# Reading a Nanobody Interface on a YopX Domain Protein

The target is a YopX protein domain-containing protein: MRDILFKAKRLSDGAWVEGYLYRLHDSLNPFIMLRNRHGEAYEVDPSTVCEYTGLTNRNRKKIFEGDIIRWTNWKGEQKEAPVCYDPEWNRFCVWLNGAESMGANKHLSTSGIEIISNIHDGEGGQ

The starting binder is a 113-residue nanobody: QVQLVESGGGLVQPGRSLRLSCAASGYIRNTLMMAWYRQAPGKQRELVASILSPAWIGYADSVKGRFTISRDNGKNTVYLQMNSLKPEDTAVYYCNVMRSSYWGQGTQVTVSS

Predicted structure:
């Protein structure tokens, strides 16, 4: 069973924070509580909330939805694409050229995946 | 359980413009790839344009430079701006999440003199 984790940009400075997502009853925006420190939590931009896919790469970096990943396909070609959600199969995937898919997560080699950015980086800035 | 409703179609002369709207009834996950498709009579439904974010947009070759897809997450709406319309663009246009098998009624676009 994978940890239920999220990352998002905190509103104060736009930095990514990772942990447990929650909402206070009267709060406009959600919060992320860090895994590593009890009680440390930050208000985050709800539009940047990204779910942990349950996959890690060779360097033990967690792969989140919206991450732009780089890998080498079966033909030896280097590809880059954002991690998207496939609602038909209820799993994370990649879309190539906006119209193609590599298929389900179990068809991706997690050991060969590099995380180079996220779709929320560089869109509307900081 | 999000419902998508297409609108903005009509009858227009060649060279004119239309703007299609796709309104969602609820939250759409930011990593759902949204798309416009079209289907002319007797033809297979084809992908026209897709969008995940402003940096990740795709177009069919037949519409590049004439059509622009955009997404307003604040309004849960996807748009298709169709410029320089041709008779060959005549079709029912559908908005959907990529790889969804459920289709709405679409909106008819007819380009004719």
């Amino acid at each position: 069973m994978r940890d239920i984790l999220f990352k998002a940009k905190r509103l104060s400075d736009g930095a990514w924070v990772e942990g447990y997502l929650y909402r206070l009853h009267d709060s406009l925006n959600p919060f992320i509580m860090l895994r590593n420190r009890h009680g440390e939590a930050y208000e985050v931009d709800p539009s940047t909330v990204c779910e942990y896919t349950g996959l890690t790469n060779r360097n033990r970096k967690k792969i989140f939805e919206g991450d732009i990943i780089r890998w080498t396909n079966w033909k030896g070609e280097q590809k880059e694409a954002p991690v998207c959600y496939d609602p038909e199969w209820n799993r994370f995937c990649v879309w190539l050229n906006g119209a193609e898919s590599m298929g389900a997560n179990k068809h991706l080699s997690t050991s060969g995946i590099e995380i180079i950015s996220n779709i929320h980086d560089g869109e509307g800035g900081q | 359980q999000v419902q998508l409703v297409e609108s903005g179609g009509g009858l227009v002369q060649p060279g004119r413009s239309l703007r299609l709207s796709c309104a969602a009834s609820g939250y759409i996950r930011n990593t759902l790839m949204m798309a416009w498709y079209r289907q002319a009579p007797g033809k297979q439904r084809e992908l026209v344009a897709s969008i995940l974010s402003p940096a990740w947009i795709g177009y069919a070759d037949s519409v590049k430079g004439r059509f622009t897809i955009s997404r307003d997450n604040g309004k849960n709406t996807v748009y298709l701006q169709m410029n320089s319309l041709k008779p060959e663009d005549t079709a029912v246009y559908y908005c959907n999440v990529m790889r969804s098998s459920y289709w709405g009624q679409g909106t008819q676009v007819t380009v004719s003199s």

This design has no reliably predicted position on the target. All structures, gains, losses and neutral effects described here are computational estimates, not measurements. Residues are numbered sequentially along each chain, without antibody numbering. Edits are always to the binder, and each round is compared with the working design, the best so far.

## Round 1

Met98→Asp and Arg99→Gly, both in CDR3, are predicted to be damaging. Neither version settles into a reliable pose, so contacts cannot explain the loss. The starting sequence stays.

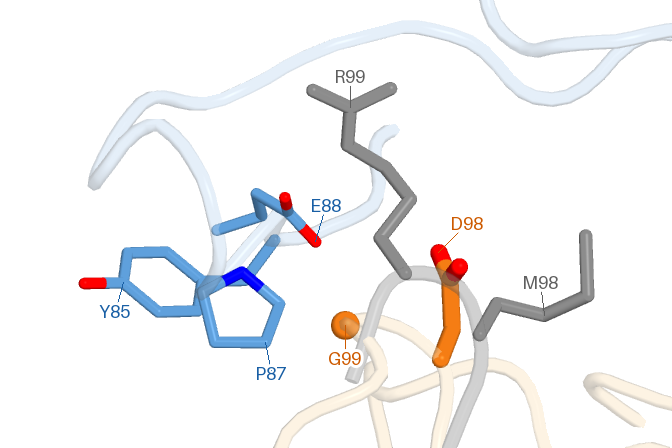
Met98→Asp and Arg99→Gly near target Tyr85, Pro87 and Glu88, with the old binder laid onto the new pose (old side chains gray, new orange, target blue). Each close-up shows one of several predicted models, with close polar atoms joined by dashes; the text counts only contacts that most of the models share.

## Round 2

Met33→Ser in CDR1 gives a predicted gain. A defined pose appears, with Ser33 resting against target Trp95 and hydrogen-bonding to it. The shorter side chain may let the loop approach this large ring. This becomes the working design.

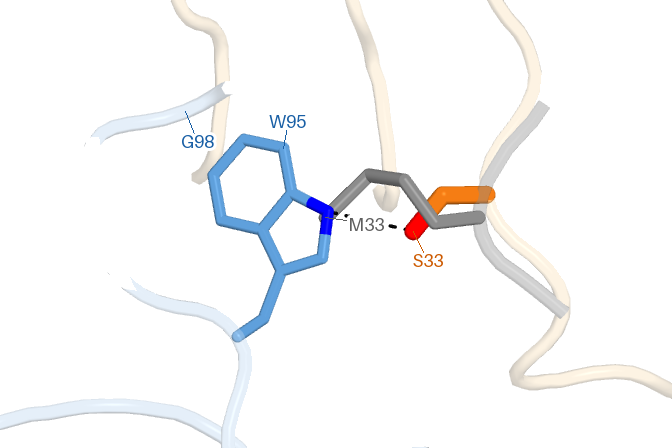
Met33→Ser with target Trp95 and Gly98.

## Round 3

Met98→Phe is predicted to be tolerated, with no real change. Methionine only grazes target Pro87, Ala99 and Glu100. Phenylalanine packs against that glutamate, and binder Ser100 meets target Pro87, but these contacts bring no evident benefit. Met98 stays.

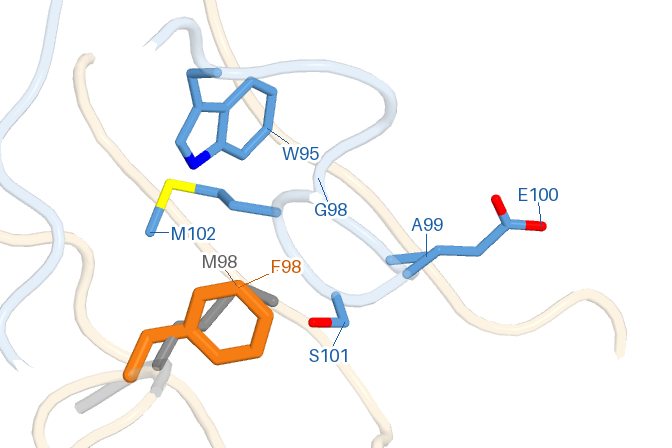
Met98→Phe with target Trp95, Ala99 and Glu100.

## Round 4

Asn30→Phe in CDR1, with Ser50→Ala and Ile57→Asn in CDR2, produces a large predicted loss and is discarded. The pose becomes uncertain. Asn30 had hydrogen-bonded to the backbone of target Ser47 and Val49, which phenylalanine's side chain cannot do. The other two residues had only brushed the target, though any of the edits could contribute.

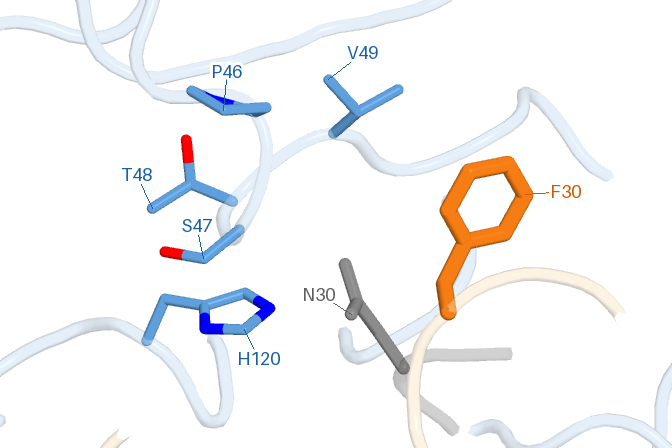
Asn30→Phe near target Ser47, Val49 and His120, with the variant laid onto the earlier pose.

## Round 5

Leu32→Val, Ser33→Pro and Met98→Phe are together predicted to be advantageous, and all are kept. Val32 preserves leucine's packing on target Tyr85 and Pro87. Pro33 gives up serine's hydrogen bond but lies against both Cys84 and Trp95 of the target. Phe98 now reaches target Trp95 and Ala99, and binder Ser50 also meets that tryptophan.

A nonpolar cluster around Trp95 plausibly outweighs the lost hydrogen bonds. Since Phe98 alone was neutral, any benefit it brings seems to depend on its neighbors.

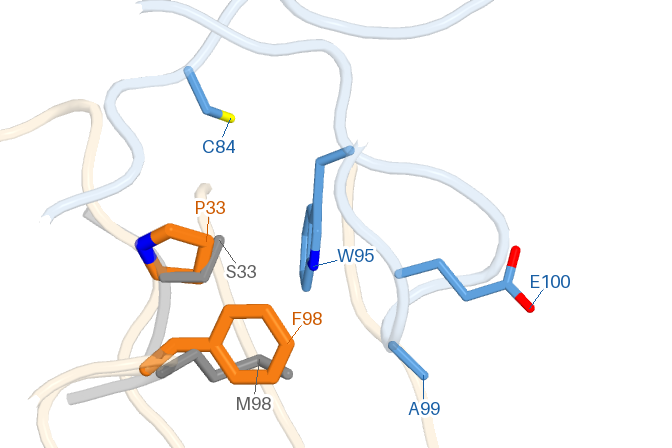
Met98→Phe and Ser33→Pro with target Cys84, Trp95, Ala99 and Glu100.

## Round 6

A predicted gain follows from Ile57→Thr and Ser100→Gly, and both carry forward. Position 57 loses its faint contact with target Trp95, while position 100 shifts from grazing target Pro87 to grazing Glu88. Such marginal contacts do not explain the improvement.

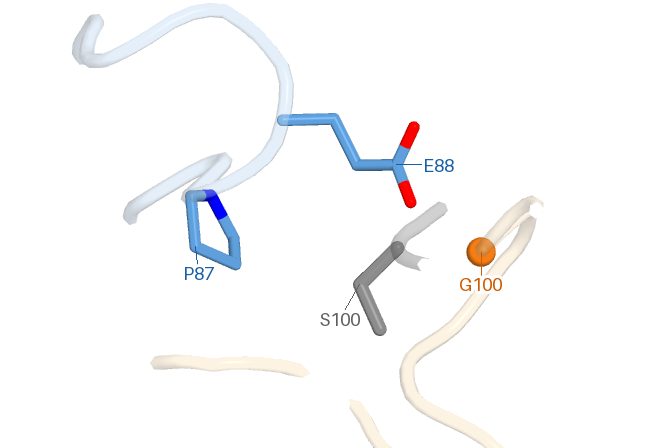
Ser100→Gly with target Pro87 and Glu88.

## Round 7

Leu52→Ser and Phe98→Leu are predicted to be severely damaging and are dropped. Leu52 in CDR2 had packed on target Pro82, Trp95 and Ile119, whereas serine hardly reaches the surface. Leu98 keeps target Trp95 but loses Gly98, and binder Trp56 also leaves that tryptophan. Both edits shrink hydrophobic side chains, probably leaving the patch poorly covered.

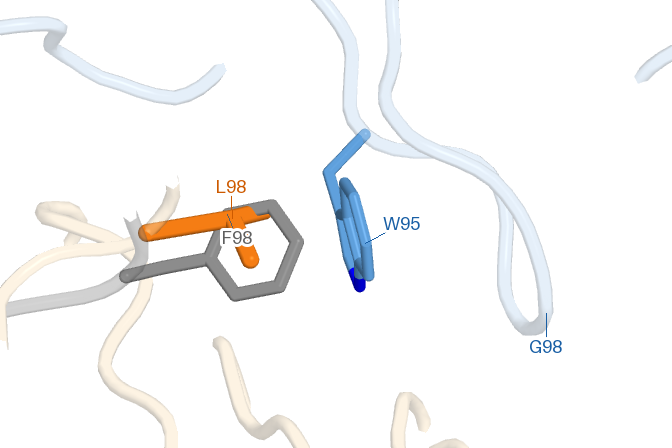
Phe98→Leu with target Trp95 and Gly98.

## Round 8

Arg29→Pro, Val32→Leu and Ser53→Asp bring a large predicted loss, so the working design stands. No dependable pose remains. Arg29 in CDR1 had formed salt bridges with target Glu51 and Glu65 and packed on Tyr85, and proline offers neither its charge nor its reach. That edit is a likely cause, since Leu32 fitted earlier poses and Ser53 only skimmed target Ile119, but it is not tested alone.

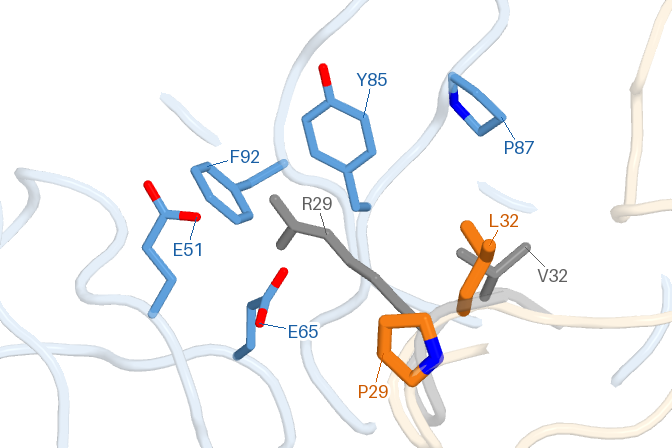
Arg29→Pro and Val32→Leu with target Glu51, Glu65, Tyr85 and Pro87.

## Round 9

Ile51→Leu with Arg99→Tyr is predicted to be damaging and is set aside. Either residue at 51 only brushes target Trp95. Arg99 had hydrogen-bonded to the backbone of target Ala99, while tyrosine just grazes Glu88. Losing that bond may cost more than binder Leu52 gains by reaching target Cys84.

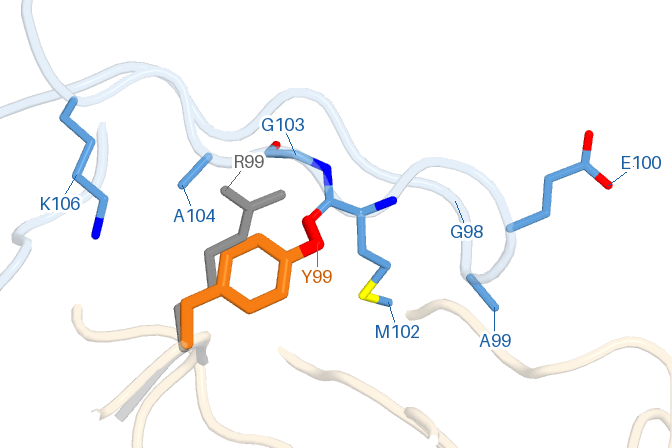
Arg99→Tyr with target Gly98, Ala99 and Glu100.

## Round 10

For Pro33→Arg and Ser50→Trp, the predicted loss is large, and neither is kept. Arg33 retains target Trp95 but loses Cys84, and Trp50 lies on target Asn97 and Gly98 instead of Trp95. Binder Leu52 and Trp56 lose Trp95 too, suggesting that the bulkier side chains disrupt the fit around it.

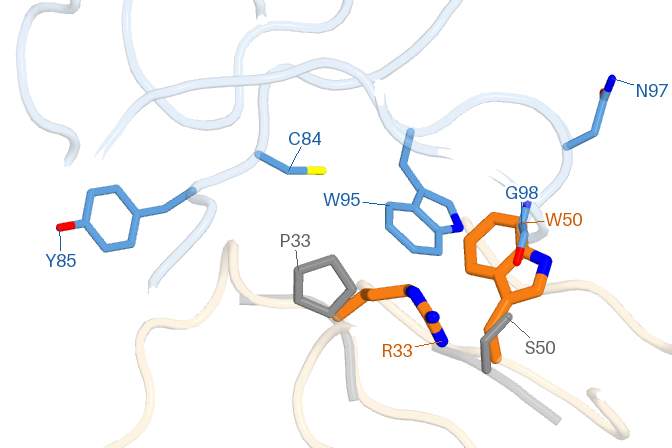
Pro33→Arg and Ser50→Trp with target Cys84, Trp95, Asn97 and Gly98.

## Round 11

Asn30→Ser, Ala55→Arg and Gly100→Asn are predicted to be advantageous, giving a new working design. Ser30 gives up a hydrogen bond to the backbone of target Ser47. Arg55 lightly touches target Asp121 and Gly122, where alanine had no steady contact. Asn100 hydrogen-bonds through its backbone to target Glu88, while binder Ser101 loses hydrogen bonds there.

Elsewhere, binder Ser50 gains a hydrogen bond to target Asn97, Ser53 packs on target Ile119, and framework Leu47 meets target Gly98. The benefit may come from this broader resettling, and no single edit can claim it.

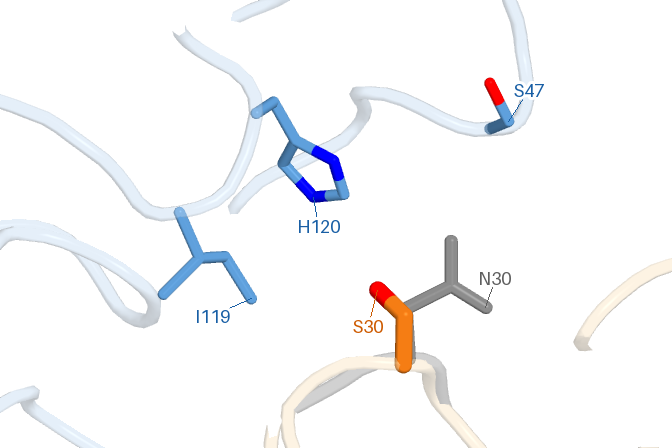
Asn30→Ser with target Ser47, Ile119 and His120.

## Round 12

Pro33→Gln, Ser53→Thr and Phe98→Pro are predicted to be strongly damaging and go no further. Phe98 had spanned target Cys84, Asp86, Pro87, Trp95 and Ala99, but proline merely grazes Glu88. Gln33 hydrogen-bonds to target Trp95 while losing Cys84, and Thr53 keeps serine's contact with target Ile119. The lost central packing is the likeliest explanation.

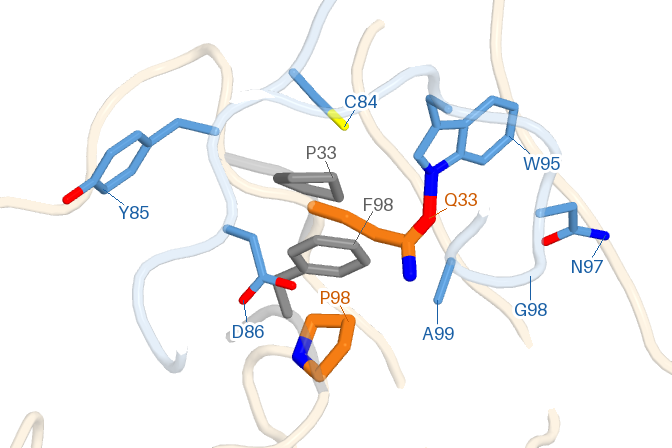
Phe98→Pro and Pro33→Gln with target Cys84, Asp86, Trp95 and Ala99.

## Round 13

Ser50→Ile, Phe98→Gln and Arg99→Asn give a heavy predicted loss and are rejected. Ile50 still packs on target Trp95 but cannot reproduce serine's hydrogen bonds to Asn97 and the Gly98 backbone. Gln98 scarcely reaches target Asp86. Asn99 hydrogen-bonds to that aspartate, where arginine had formed salt bridges with both Asp86 and Glu88. Packing and charge pairing weaken together, so their costs cannot be separated.

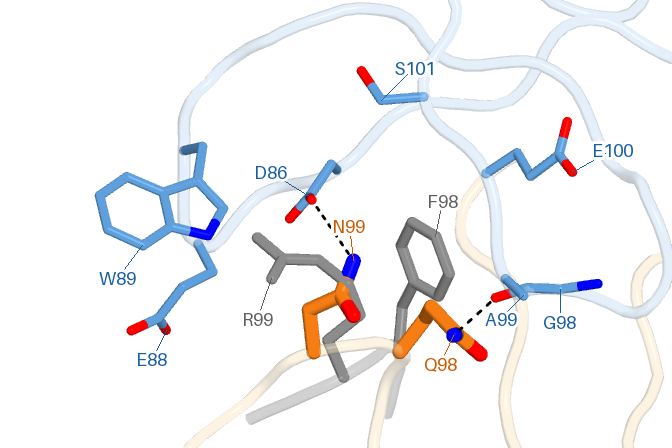
Phe98→Gln and Arg99→Asn with target Asp86, Glu88 and Trp89.

## Round 14

The combination of Ser30→Trp, Pro33→Phe and Ser101→Met is predicted to be very damaging and is not adopted. Trp30 packs broadly, including on target Cys50, Glu65 and His120, where serine made only light contact. However, Phe33 loses target Cys84, and Met101 lacks serine's hydrogen bond to the target Glu88 backbone. Binder Phe98 also loses target Cys84 and Trp95. Added bulk appears to gain contact at the rim at the center's expense.

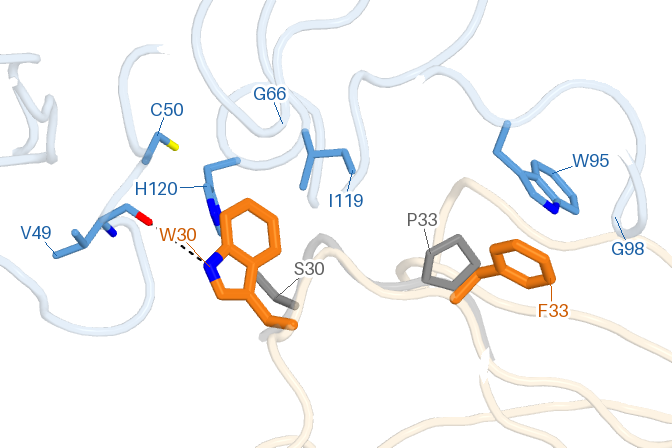
Ser30→Trp and Pro33→Phe with target Cys50, Trp95, Ile119 and His120.

## Round 15

Arg99→Gly alone gives a predicted loss, so arginine stays. Its salt bridges to target Asp86 and Glu88 vanish, along with its packing on Trp89 and Ala99, and binder Phe98 slips off target Cys84. This isolated edit supports a role for Arg99, probably through both its positive tip and its long aliphatic stem.

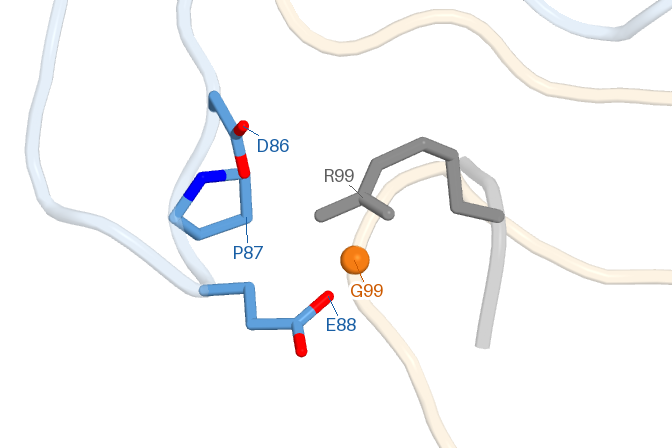
Arg99→Gly near target Asp86, Pro87 and Glu88, with the old binder laid onto the new pose.

## Round 16

A large predicted loss accompanies Ser30→Tyr, Arg55→His and Ser101→Gly, leaving the working design unchanged. Tyr30 adds hydrogen bonds to target His120 and the Val49 backbone, and position 55 remains peripheral. Gly101 loses serine's packing on target Pro87 and its bond to the Glu88 backbone, while binder Phe98 leaves target Cys84 and Pro87. The new bonds apparently cannot offset a loosened CDR3.

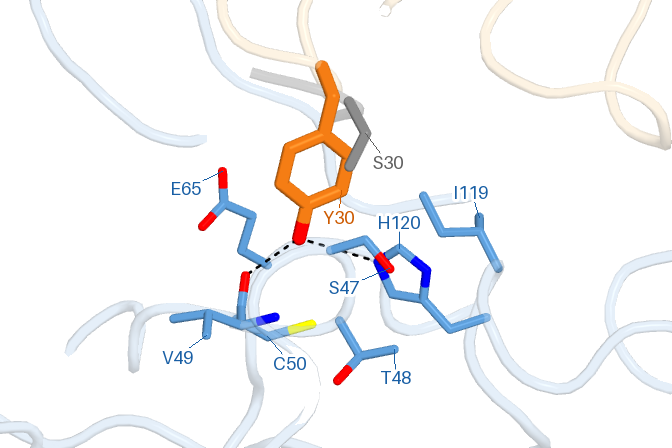
Ser30→Tyr with target Val49, Ile119 and His120.

## Round 17

Val32→Thr, Phe98→Asn and Arg99→Gly are predicted to be highly damaging and are not retained. Thr32 swaps packing on target Tyr85 for a hydrogen bond to its backbone. Asn98 hydrogen-bonds to target Asp86 and Ser101 but abandons the nonpolar patch, and Gly99 makes no steady contact. The loss exceeds that of Arg99→Gly alone, suggesting an added cost from one or both polar replacements.

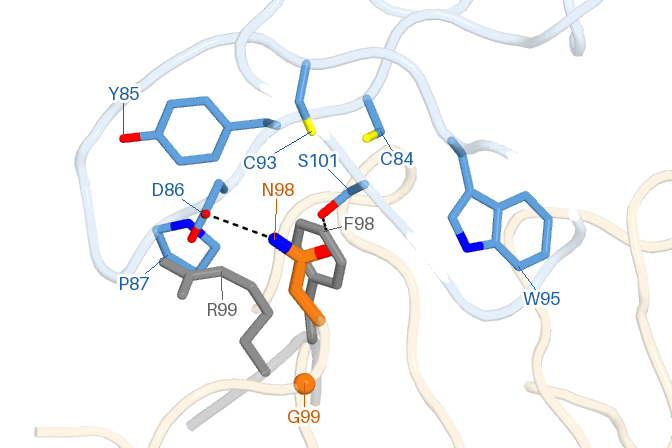
Phe98→Asn and Arg99→Gly with target Cys84, Asp86, Pro87 and Trp95.

## The resulting design

The best design overall comes from round 11: QVQLVESGGGLVQPGRSLRLSCAASGYIRSTVPMAWYRQAPGKQRELVASILSPRWTGYADSVKGRFTISRDNGKNTVYLQMNSLKPEDTAVYYCNVFRNSYWGQGTQVTVSS

It carries Asn30→Ser, Leu32→Val, Met33→Pro, Ala55→Arg, Ile57→Thr, Met98→Phe and Ser100→Asn. Its predicted gain over the start is large, and its interface is modelled with confidence.

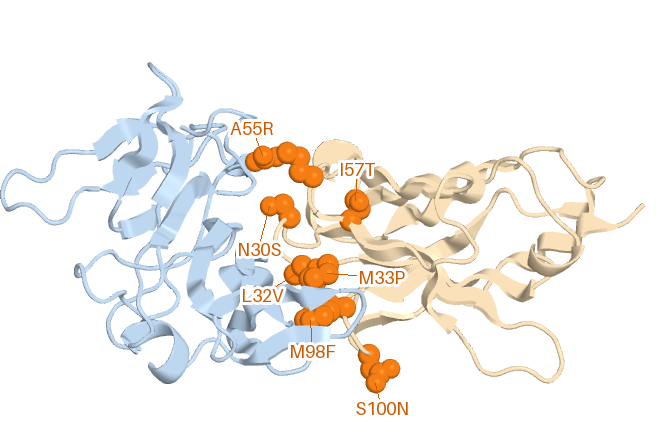
The final complex, with the target pale blue, the binder pale orange and side chains that differ from the start as orange spheres.

## What this target wants

The predictions favor close nonpolar packing over target Pro82, Cys84, Tyr85, Pro87 and Trp95. The binder supplies it with compact Val32 and Pro33, aliphatic Leu52 and aromatic Phe98, while Trp56 extends the cover to target Ile68, Glu80 and Ala81.

On either side, they favor long, positive side chains. Binder Arg29 pairs with target Glu51 and Glu65, and Arg99 with target Asp86 and Glu88. Small hydroxyl residues add hydrogen bonds: Thr31 to target Glu65, Ser50 to target Asn97 and the Gly98 backbone, and Ser101 to the target Glu88 backbone.

The predictions disfavor removing either arginine, shrinking binder positions 52 or 98, and placing bulky residues at 30, 33 or 50. Most of these warnings come from combined edits, and the case for Arg99 is the most direct. Extra contacts at the rim are not expected to help when the packing around target Cys84 and Trp95 suffers.